The target is SsrA-binding protein from a bacterium of the PVC group: MADILNNSKARRDYHILDTFEAGIVLHGTEVKALRAGRGQLSDSFARVENEEVWLYNTHIDEYTFGNIQNHQPKAPRKLLLHKSEIRKLFDLASVKGNAIVPLSFYWKNGKVKVSLGVGKGKVEFDKREDIKKRDSDREIKRATMHHAKGK

The starting design is a 71-residue minibinder: SSAEEYDRWERLSDQVYALVLKAKDEEEFMRLFAEWLARQSPEDRAVFAKYGVAYIAFLRLLFKEYPGLNQ

The predicted pose of the binder on its target:
């Protein structure tokens, strides 16, 4: 699999609990832009709405050589998943503090796929616990003995 | 529903992708694809028509961009 776009911000901001592979409905001009790696996922999110999954706030650059109708760069886009996966996503996303975020776009068998993560946001309290555990003496001892950045 | 169409589209598109792996060039791919399409049910053809035009265009481009793809 060859990655097209990666969302390092999502991996930074969320504890990823589960992942799903989704298809995505794209215009031909969007596919052309993605072949050039021209897009951004950093503030993207997905929602389950009426048993469908929609991707919001993903930027795919316009394809500048077209005198044809171009796409809207931040248009909402339908994601395609198996019915059982949509049900699982809905249940997981219904848990307070959980969000659905795209982790990457990639090529699979000539099609664009989206790796979706269900993640729990890293709250200020969790960040304080990480800083407290980073109290250097205790965390160094654990990392030395167990190779555990445990958190 | 789009979930049911996705299952059907995934199956159909995977079968067509197998023809890309089998064909030596674009001409052979198009011949194999035409034969494959003729064997599909009307329902399968309808789903493929909805998603497949852009997909076939992309697959044909692979032969142009990667000569010797199946060498």
């Amino acid at each position: 699999m060859a990655d097209i776009l990666n969302n390092s911000k999502a991996r930074r901001d969320y504890h990823i609990l589960d992942t799903f592979e989704a298809g995505i409905v794209l215009h031909g001009t969007e596919v052309k832009a993605l072949r050039a790696g021209r897009g951004q996922l950093s503030d993207s999110f997905a929602r389950v709405e009426n048993e469908e999954v929609w991707l919001y706030n993903t930027h795919i650059d316009e394809y500048t050589f077209g005198n044809i109708q171009n796409h809207q760069p931040k248009a909402p886009r339908k994601l395609l998943l198996h019915k059982s996966e949509i049900r699982k996503l809905f249940d997981l996303a219904s848990v307070k503090g959980n969000a659905i975020v795209p982790l990457s776009f990639y090529w699979k068998n000539g099609k664009v796929k989206v790796s979706l993560g269900v993640g729990k946001g890293k709250v200020e309290f969790d960040k304080r616990e990480d800083i407290k555990k980073r109290d250097s003496d205790r965390e160094i001892k654990r990392a030395t003995m167990h190779h555990a950045k445990g958190k | 529903s789009s979930a049911e169409e996705y299952d059907r589209w995934e199956r159909l598109s995977d079968q067509v992708y197998a023809l890309v792996l089998k064909a030596k060039d674009e001409e052979e791919f198009m011949r194999l694809f035409a034969e494959w399409l003729a064997r599909q049910s009307p329902e399968d053809r309808a789903v493929f028509a909805k998603y497949g035009v852009a997909y076939i265009a992309f697959l044909r481009l692979l032969f142009k961009e990667y000569p010797g793809l199946n060498q």

The site combines the target's strand residues Gly23, Leu80, Lys111 and Lys113 with the loops bearing His82, Asn109 and Gly110, and helical Arg35. Binder helix 1 lies along it from Ser2 to Tyr17, while helix 3 contributes Tyr55, Phe58 and Glu65. All structures and binding effects here are computed, not measured, and may be mistaken.

The first mutant, S2N/A3Y, is predicted to bind less readily than the starting design. Ser2 hydrogen-bonds to the target's Glu52, and Ala3 rests against its Lys83. Larger side chains may crowd this end of helix 1, but the mutant has no reliable pose to confirm it.

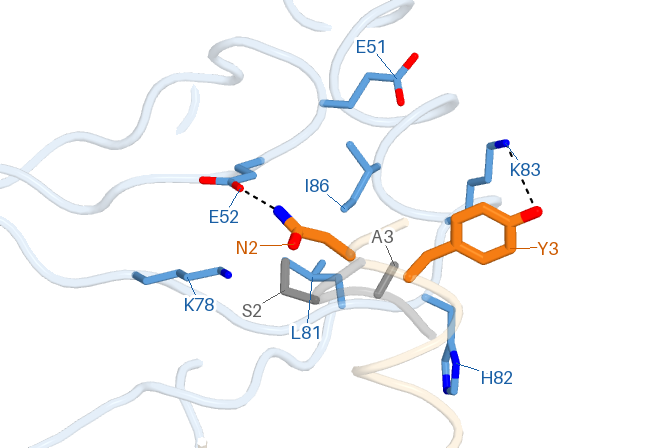
S2N/A3Y near the target's Glu52 and Lys83, with old side chains gray, new ones orange and target residues blue. These views use one predicted model apiece and draw its polar contacts as dashes; a bond that most other predictions lack is treated as absent in the text.

With A3E/D7N, modeled binding moves sharply downward. Glutamate replaces the methyl group beside the target's Lys83, while asparagine removes the charge from Asp7, which hydrogen-bonds to the target's His82. A neutral amide could be a weaker partner there, though no dependable pose emerges.

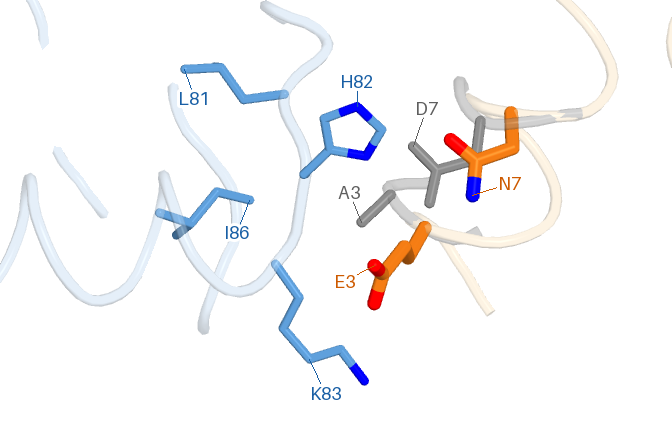
A3E/D7N beside the target's His82 and Lys83.

When Y6E/F58A is modeled, the complex is destabilized, and its geometry becomes uncertain. Tyr6 packs against the target's Gly23, Leu80, Leu81 and His82 and hydrogen-bonds to Lys113; Phe58 covers the target's Arg35, Trp107 and Gly110. Removing both rings probably sacrifices buried surface on both helices.

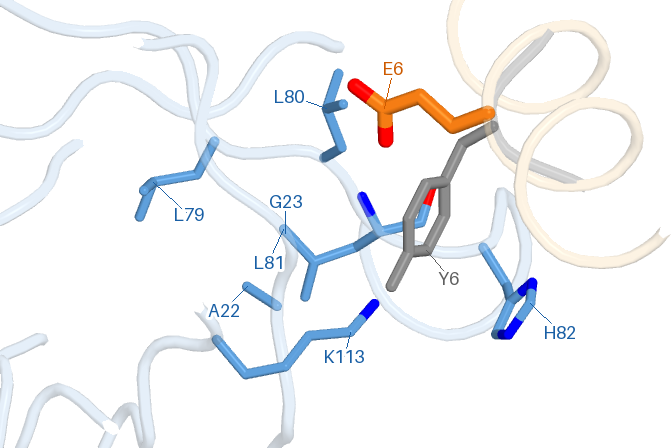
Y6E, laid onto the earlier pose, near the target's Gly23, Leu80 and Lys113.

Should Y6T/E65D be adopted, the target is expected to be held far more weakly. Threonine keeps a hydroxyl but lacks the reach and flat face of Tyr6, and aspartate shortens the side chain that pairs with the target's Arg35. The mutant cannot be placed with confidence.

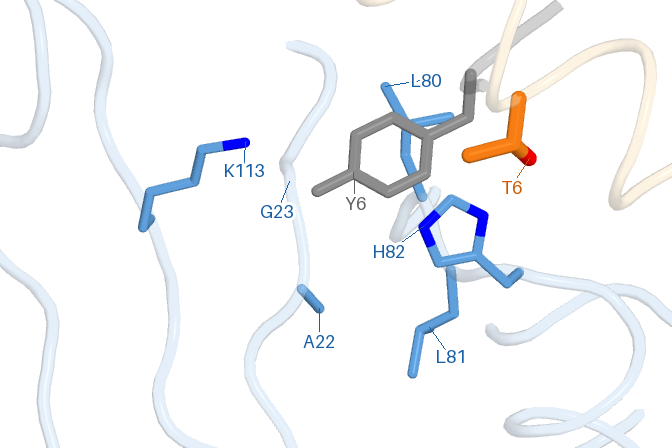
Y6T near the target's Gly23, Leu80, His82 and Lys113.

Carrying D7E/E10R, the binder is predicted to bind less readily, with no settled pose. Glu10 forms salt bridges with the target's Lys111 and Lys113, so arginine would plausibly turn attraction into repulsion. Lengthening Asp7 may also disturb its bond to the target's His82.

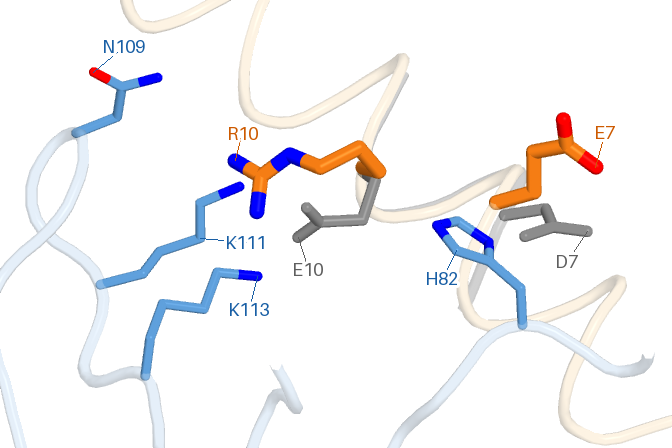
D7E/E10R, laid onto the earlier pose, with the target's His82, Lys111 and Lys113.

After S2Q/E65V, computed binding moves downward. Glutamine may be too long to reproduce the bond from Ser2 to the target's Glu52, and valine cannot form a salt bridge with its Arg35. The pose is too uncertain to tell which matters.

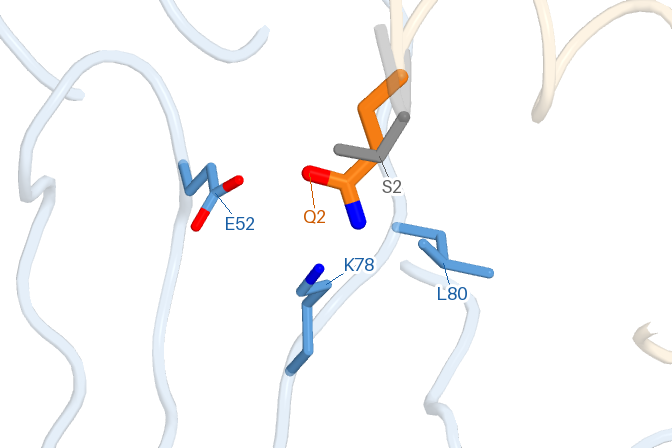
S2Q near the target's Glu52, Lys78 and Leu80.

Modeling E10Q/Y17F greatly destabilizes the complex and yields no trustworthy pose. Both mutations preserve shape, but one removes the charge facing the target's Lys111 and Lys113, and the other strips the hydroxyl from the ring touching its Asn109. Shape alone appears insufficient at one or both positions.

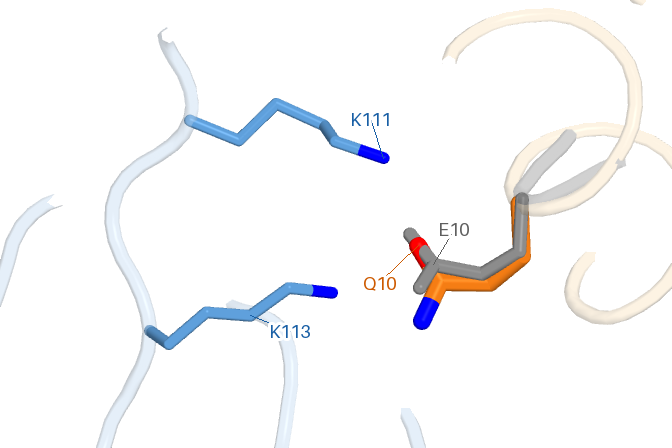
E10Q, laid onto the earlier pose, facing the target's Lys111 and Lys113.

With A54V/Y55W, the target is predicted to be held far more tightly, and this mutant becomes the working design. Ala54 had no steady contact, whereas Val54 reaches the target's His27 and Gly28. Trp55 packs on the target's Gly110 and Lys111 as tyrosine did, its backbone hydrogen-bond partner shifting from Asn109 to Gly110. Glycines leave the backbone exposed, so added nonpolar bulk can plausibly fit closely here.

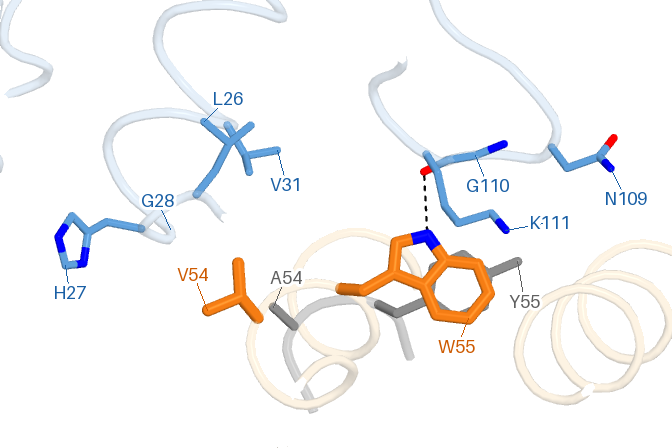
A54V/Y55W with the target's His27, Gly28, Asn109, Gly110 and Lys111.

Adding F48M/F58N gives a binder predicted to bind more readily still, and both mutations are kept. Position 48 has no steady target contact before or after. Asn58 exchanges the packing of phenylalanine for hydrogen bonds to the target's Arg35 and Gly110 backbone, groups that should suit an amide. Val54 gains the target's Val31, Leu61 meets Arg35, and Trp55 switches its bond to the Asn109 backbone, while Ser13 stops packing on Lys111.

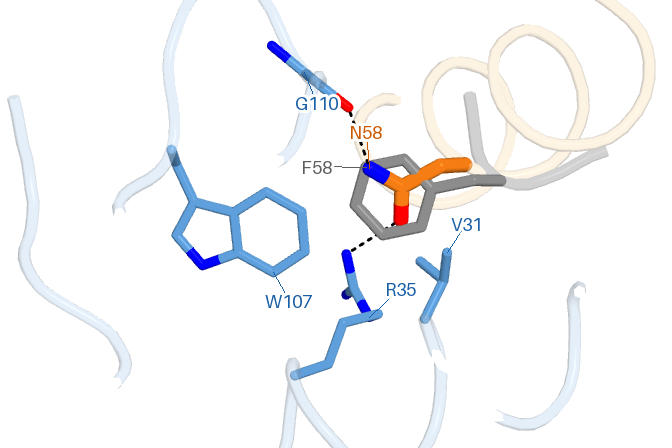
F58N among the target's Val31, Arg35, Trp107 and Gly110.

Relative to this working design, S2D/Y17F sends modeled binding steeply downward. Asp2 gains a salt bridge with the target's Lys78 but brings negative charge close to Glu52, the former partner of serine, which may cost more. Phe17 still touches the target's Asn109. Elsewhere, Tyr51 and Leu61 lose their packing on the target's Val25 and Arg35, while Ser13 regains Lys111.

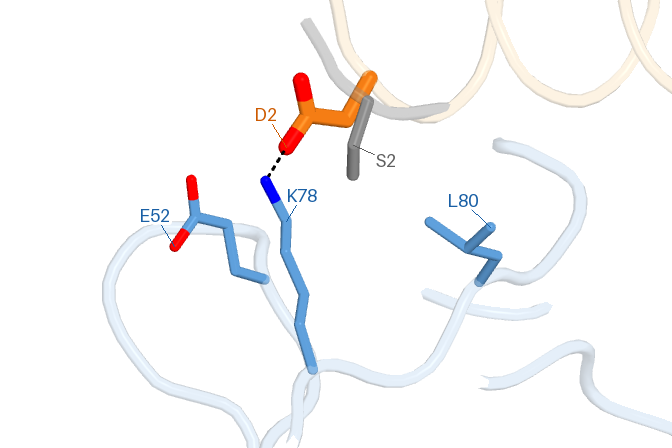
S2D near the target's Glu52 and Lys78.

When W55Y/K64R is modeled, the stability of the complex is essentially unaffected, and the working design stands. Tyrosine matches tryptophan in bonding to the target's Asn109 backbone and packing on Gly110 and Lys111; position 64 stays out of steady contact. Either ring seems adequate, which hints, without proving it, that Val54 supplied much of the earlier gain.

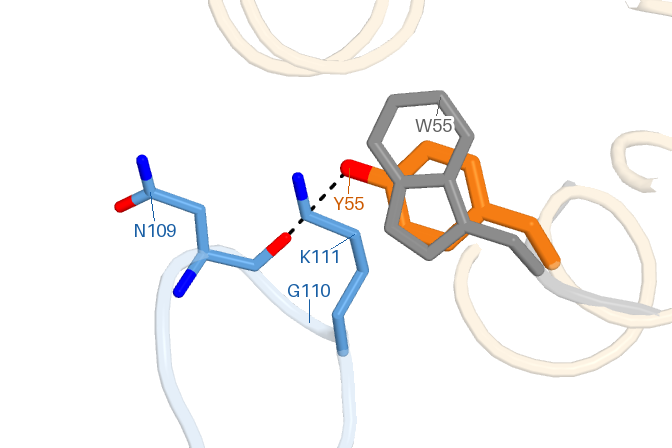
W55Y beside the target's Asn109, Gly110 and Lys111.

Should S2Y/E10R be introduced, the predicted hold on the target weakens greatly, and no credible pose remains. A bulky ring replaces the serine bonded to the target's Glu52, and a positive charge again confronts its Lys111 and Lys113. Either could unseat helix 1.

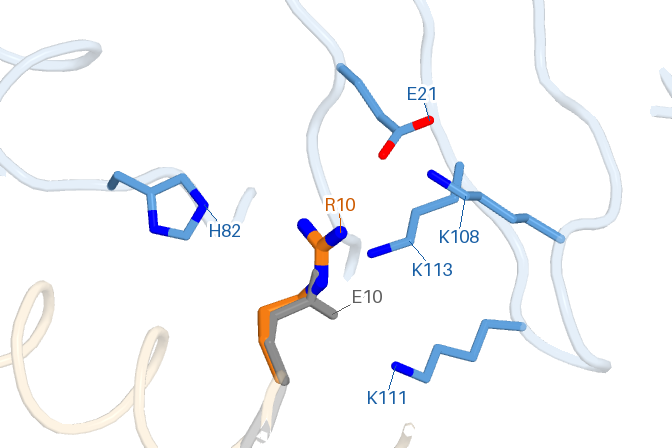
E10R, laid onto the earlier pose, near the target's Glu21, Lys111 and Lys113.

The D7F/L61F mutant is expected to bind much less readily. Phenylalanine cannot make the hydrogen bond from position 7 to the target's His82, and at position 61 it enlarges the side chain resting on Arg35. Without a reliable pose, the effects are hard to separate.

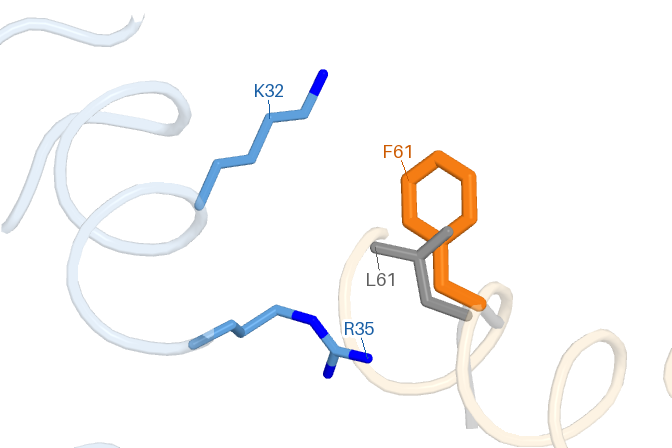
L61F, laid onto the earlier pose, near the target's Lys32 and Arg35.

Computed binding falls steeply after S2D/E10Q, and the binder adopts a different pose. Asp2 leaves the target's Glu52 and only grazes its Phe65, while Gln10 abandons the lysines to pack on the target's Thr29 and hydrogen-bond to Glu62. The original pairings probably help set the position of helix 1.

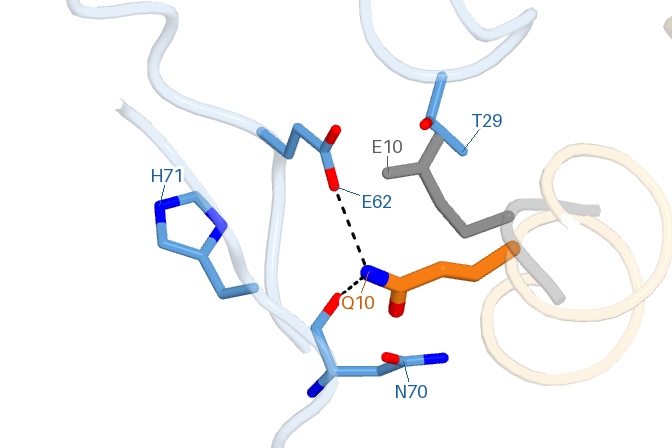
E10Q, with the old binder laid onto the new pose, near the target's Thr29 and Glu62.

When V53P/Y66N is modeled, the complex is stabilized, making this the working design. Neither position, in helix 3 and the following loop respectively, contacts the target steadily before or after, so contacts do not explain the gain. An effect on the binder's own conformation is possible.

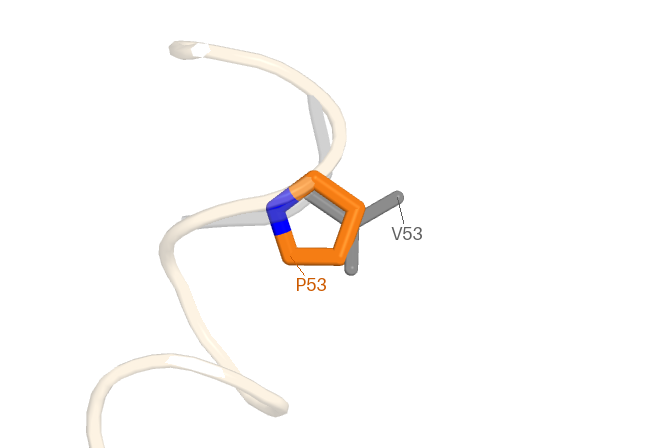
V53P, with no target residue close enough to be drawn.

With Y6D/E10D, the target is expected to be held far more weakly, and the pose is unresolved. Aspartate cannot replace the packing of Tyr6, which by now also bonds to the target's Gly23 backbone. Asp10 keeps its charge but may fall short of the target's Lys111 and Lys113.

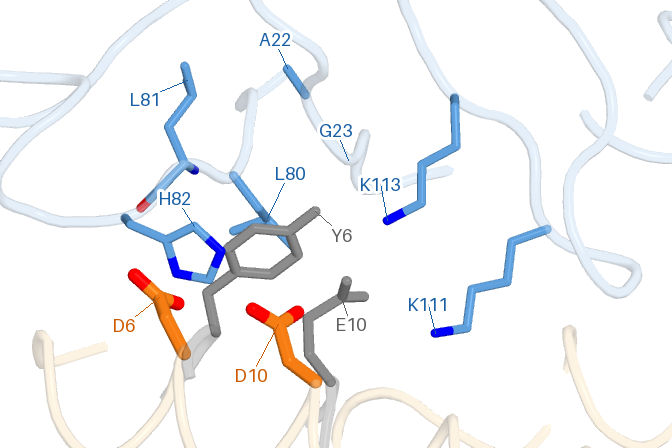
Y6D/E10D, laid onto the earlier pose, near the target's Gly23, Leu80, Lys111 and Lys113.

Bearing L61F/E65K, the binder is predicted to bind about as before, so neither mutation is kept. Phe61 packs on the target's Arg35 as leucine did, while Lys65 loses the salt bridge to it. Unless the effects cancel, that bridge contributes little, and D7F is the likelier cause of the loss with D7F/L61F.

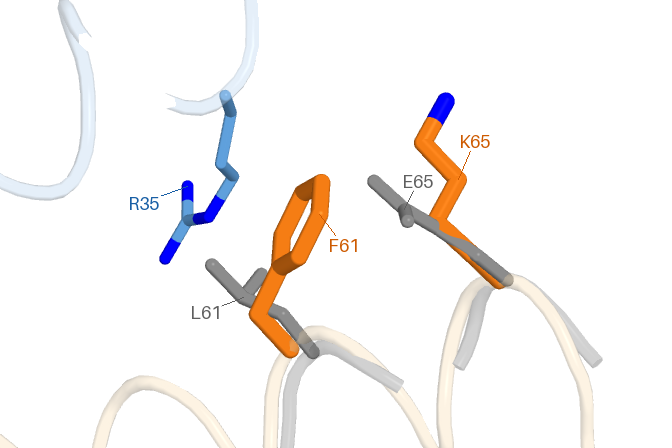
L61F/E65K beside the target's Arg35.

After Y6S/W55T, modeled binding drops sharply, with no well-defined pose. Small hydroxyl side chains replace the rings lying on the target's Gly23 and Leu80 and on its Gly110 and Lys111. They can still form hydrogen bonds, but probably lack the necessary reach and surface.

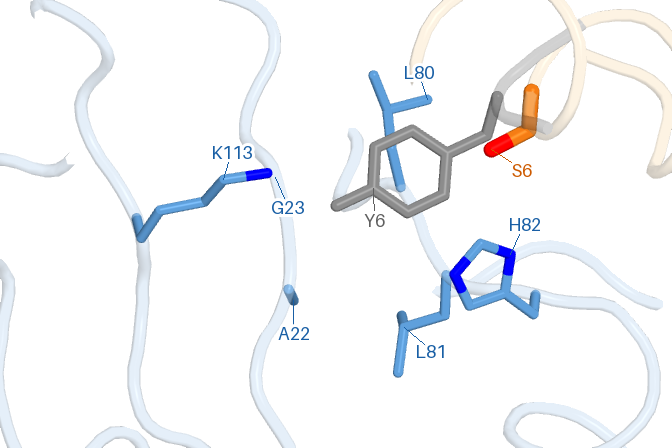
Y6S, laid onto the earlier pose, near the target's Gly23, Leu80, His82 and Lys113.

The best design carries F48M/V53P/A54V/Y55W/F58N/Y66N, has a confidently modeled interface, and is predicted to bind far better than the start: SSAEEYDRWERLSDQVYALVLKAKDEEEFMRLFAEWLARQSPEDRAVMAKYGPVWIANLRLLFKENPGLNQ

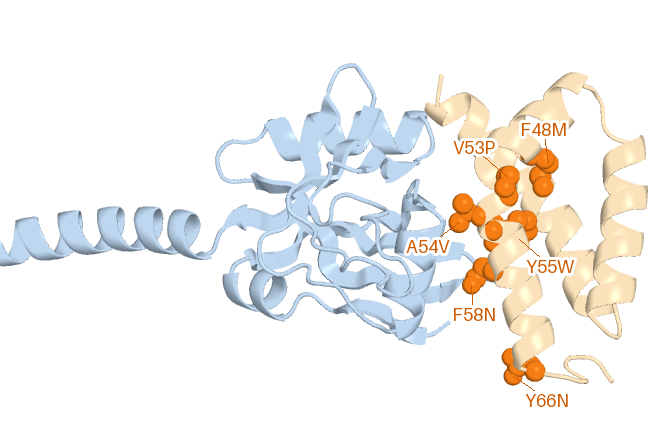
The final complex, with the target pale blue, the binder pale orange and side chains differing from the start as orange spheres.

Because mutations came in pairs, the preferences of single positions remain inferences. On binder helix 1, the predictions favor tyrosine at 6 against the target's Gly23 and Leu80–His82, glutamate at 10 for its Lys111 and Lys113, and aspartate at 7 for His82. They also favor keeping small Ser2 and Ala3 beside the target's Glu52 and Lys83, and Tyr17 against Asn109.

On helix 3, they favor a compact nonpolar valine at 54 against the target's His27, Gly28 and Val31, tryptophan or tyrosine at 55 over Gly110 and Lys111, and asparagine at 58 bonding to Arg35 and the Gly110 backbone. Positions 61, 64 and 65 appear more tolerant, and Met48, Pro53 and Asn66 accompany gains without steady target contact. The changes to avoid, on these predictions, are shrinking the rings at 6 and 55, neutralizing, reversing or shortening Glu10, and placing bulk or negative charge beside the target's Glu52.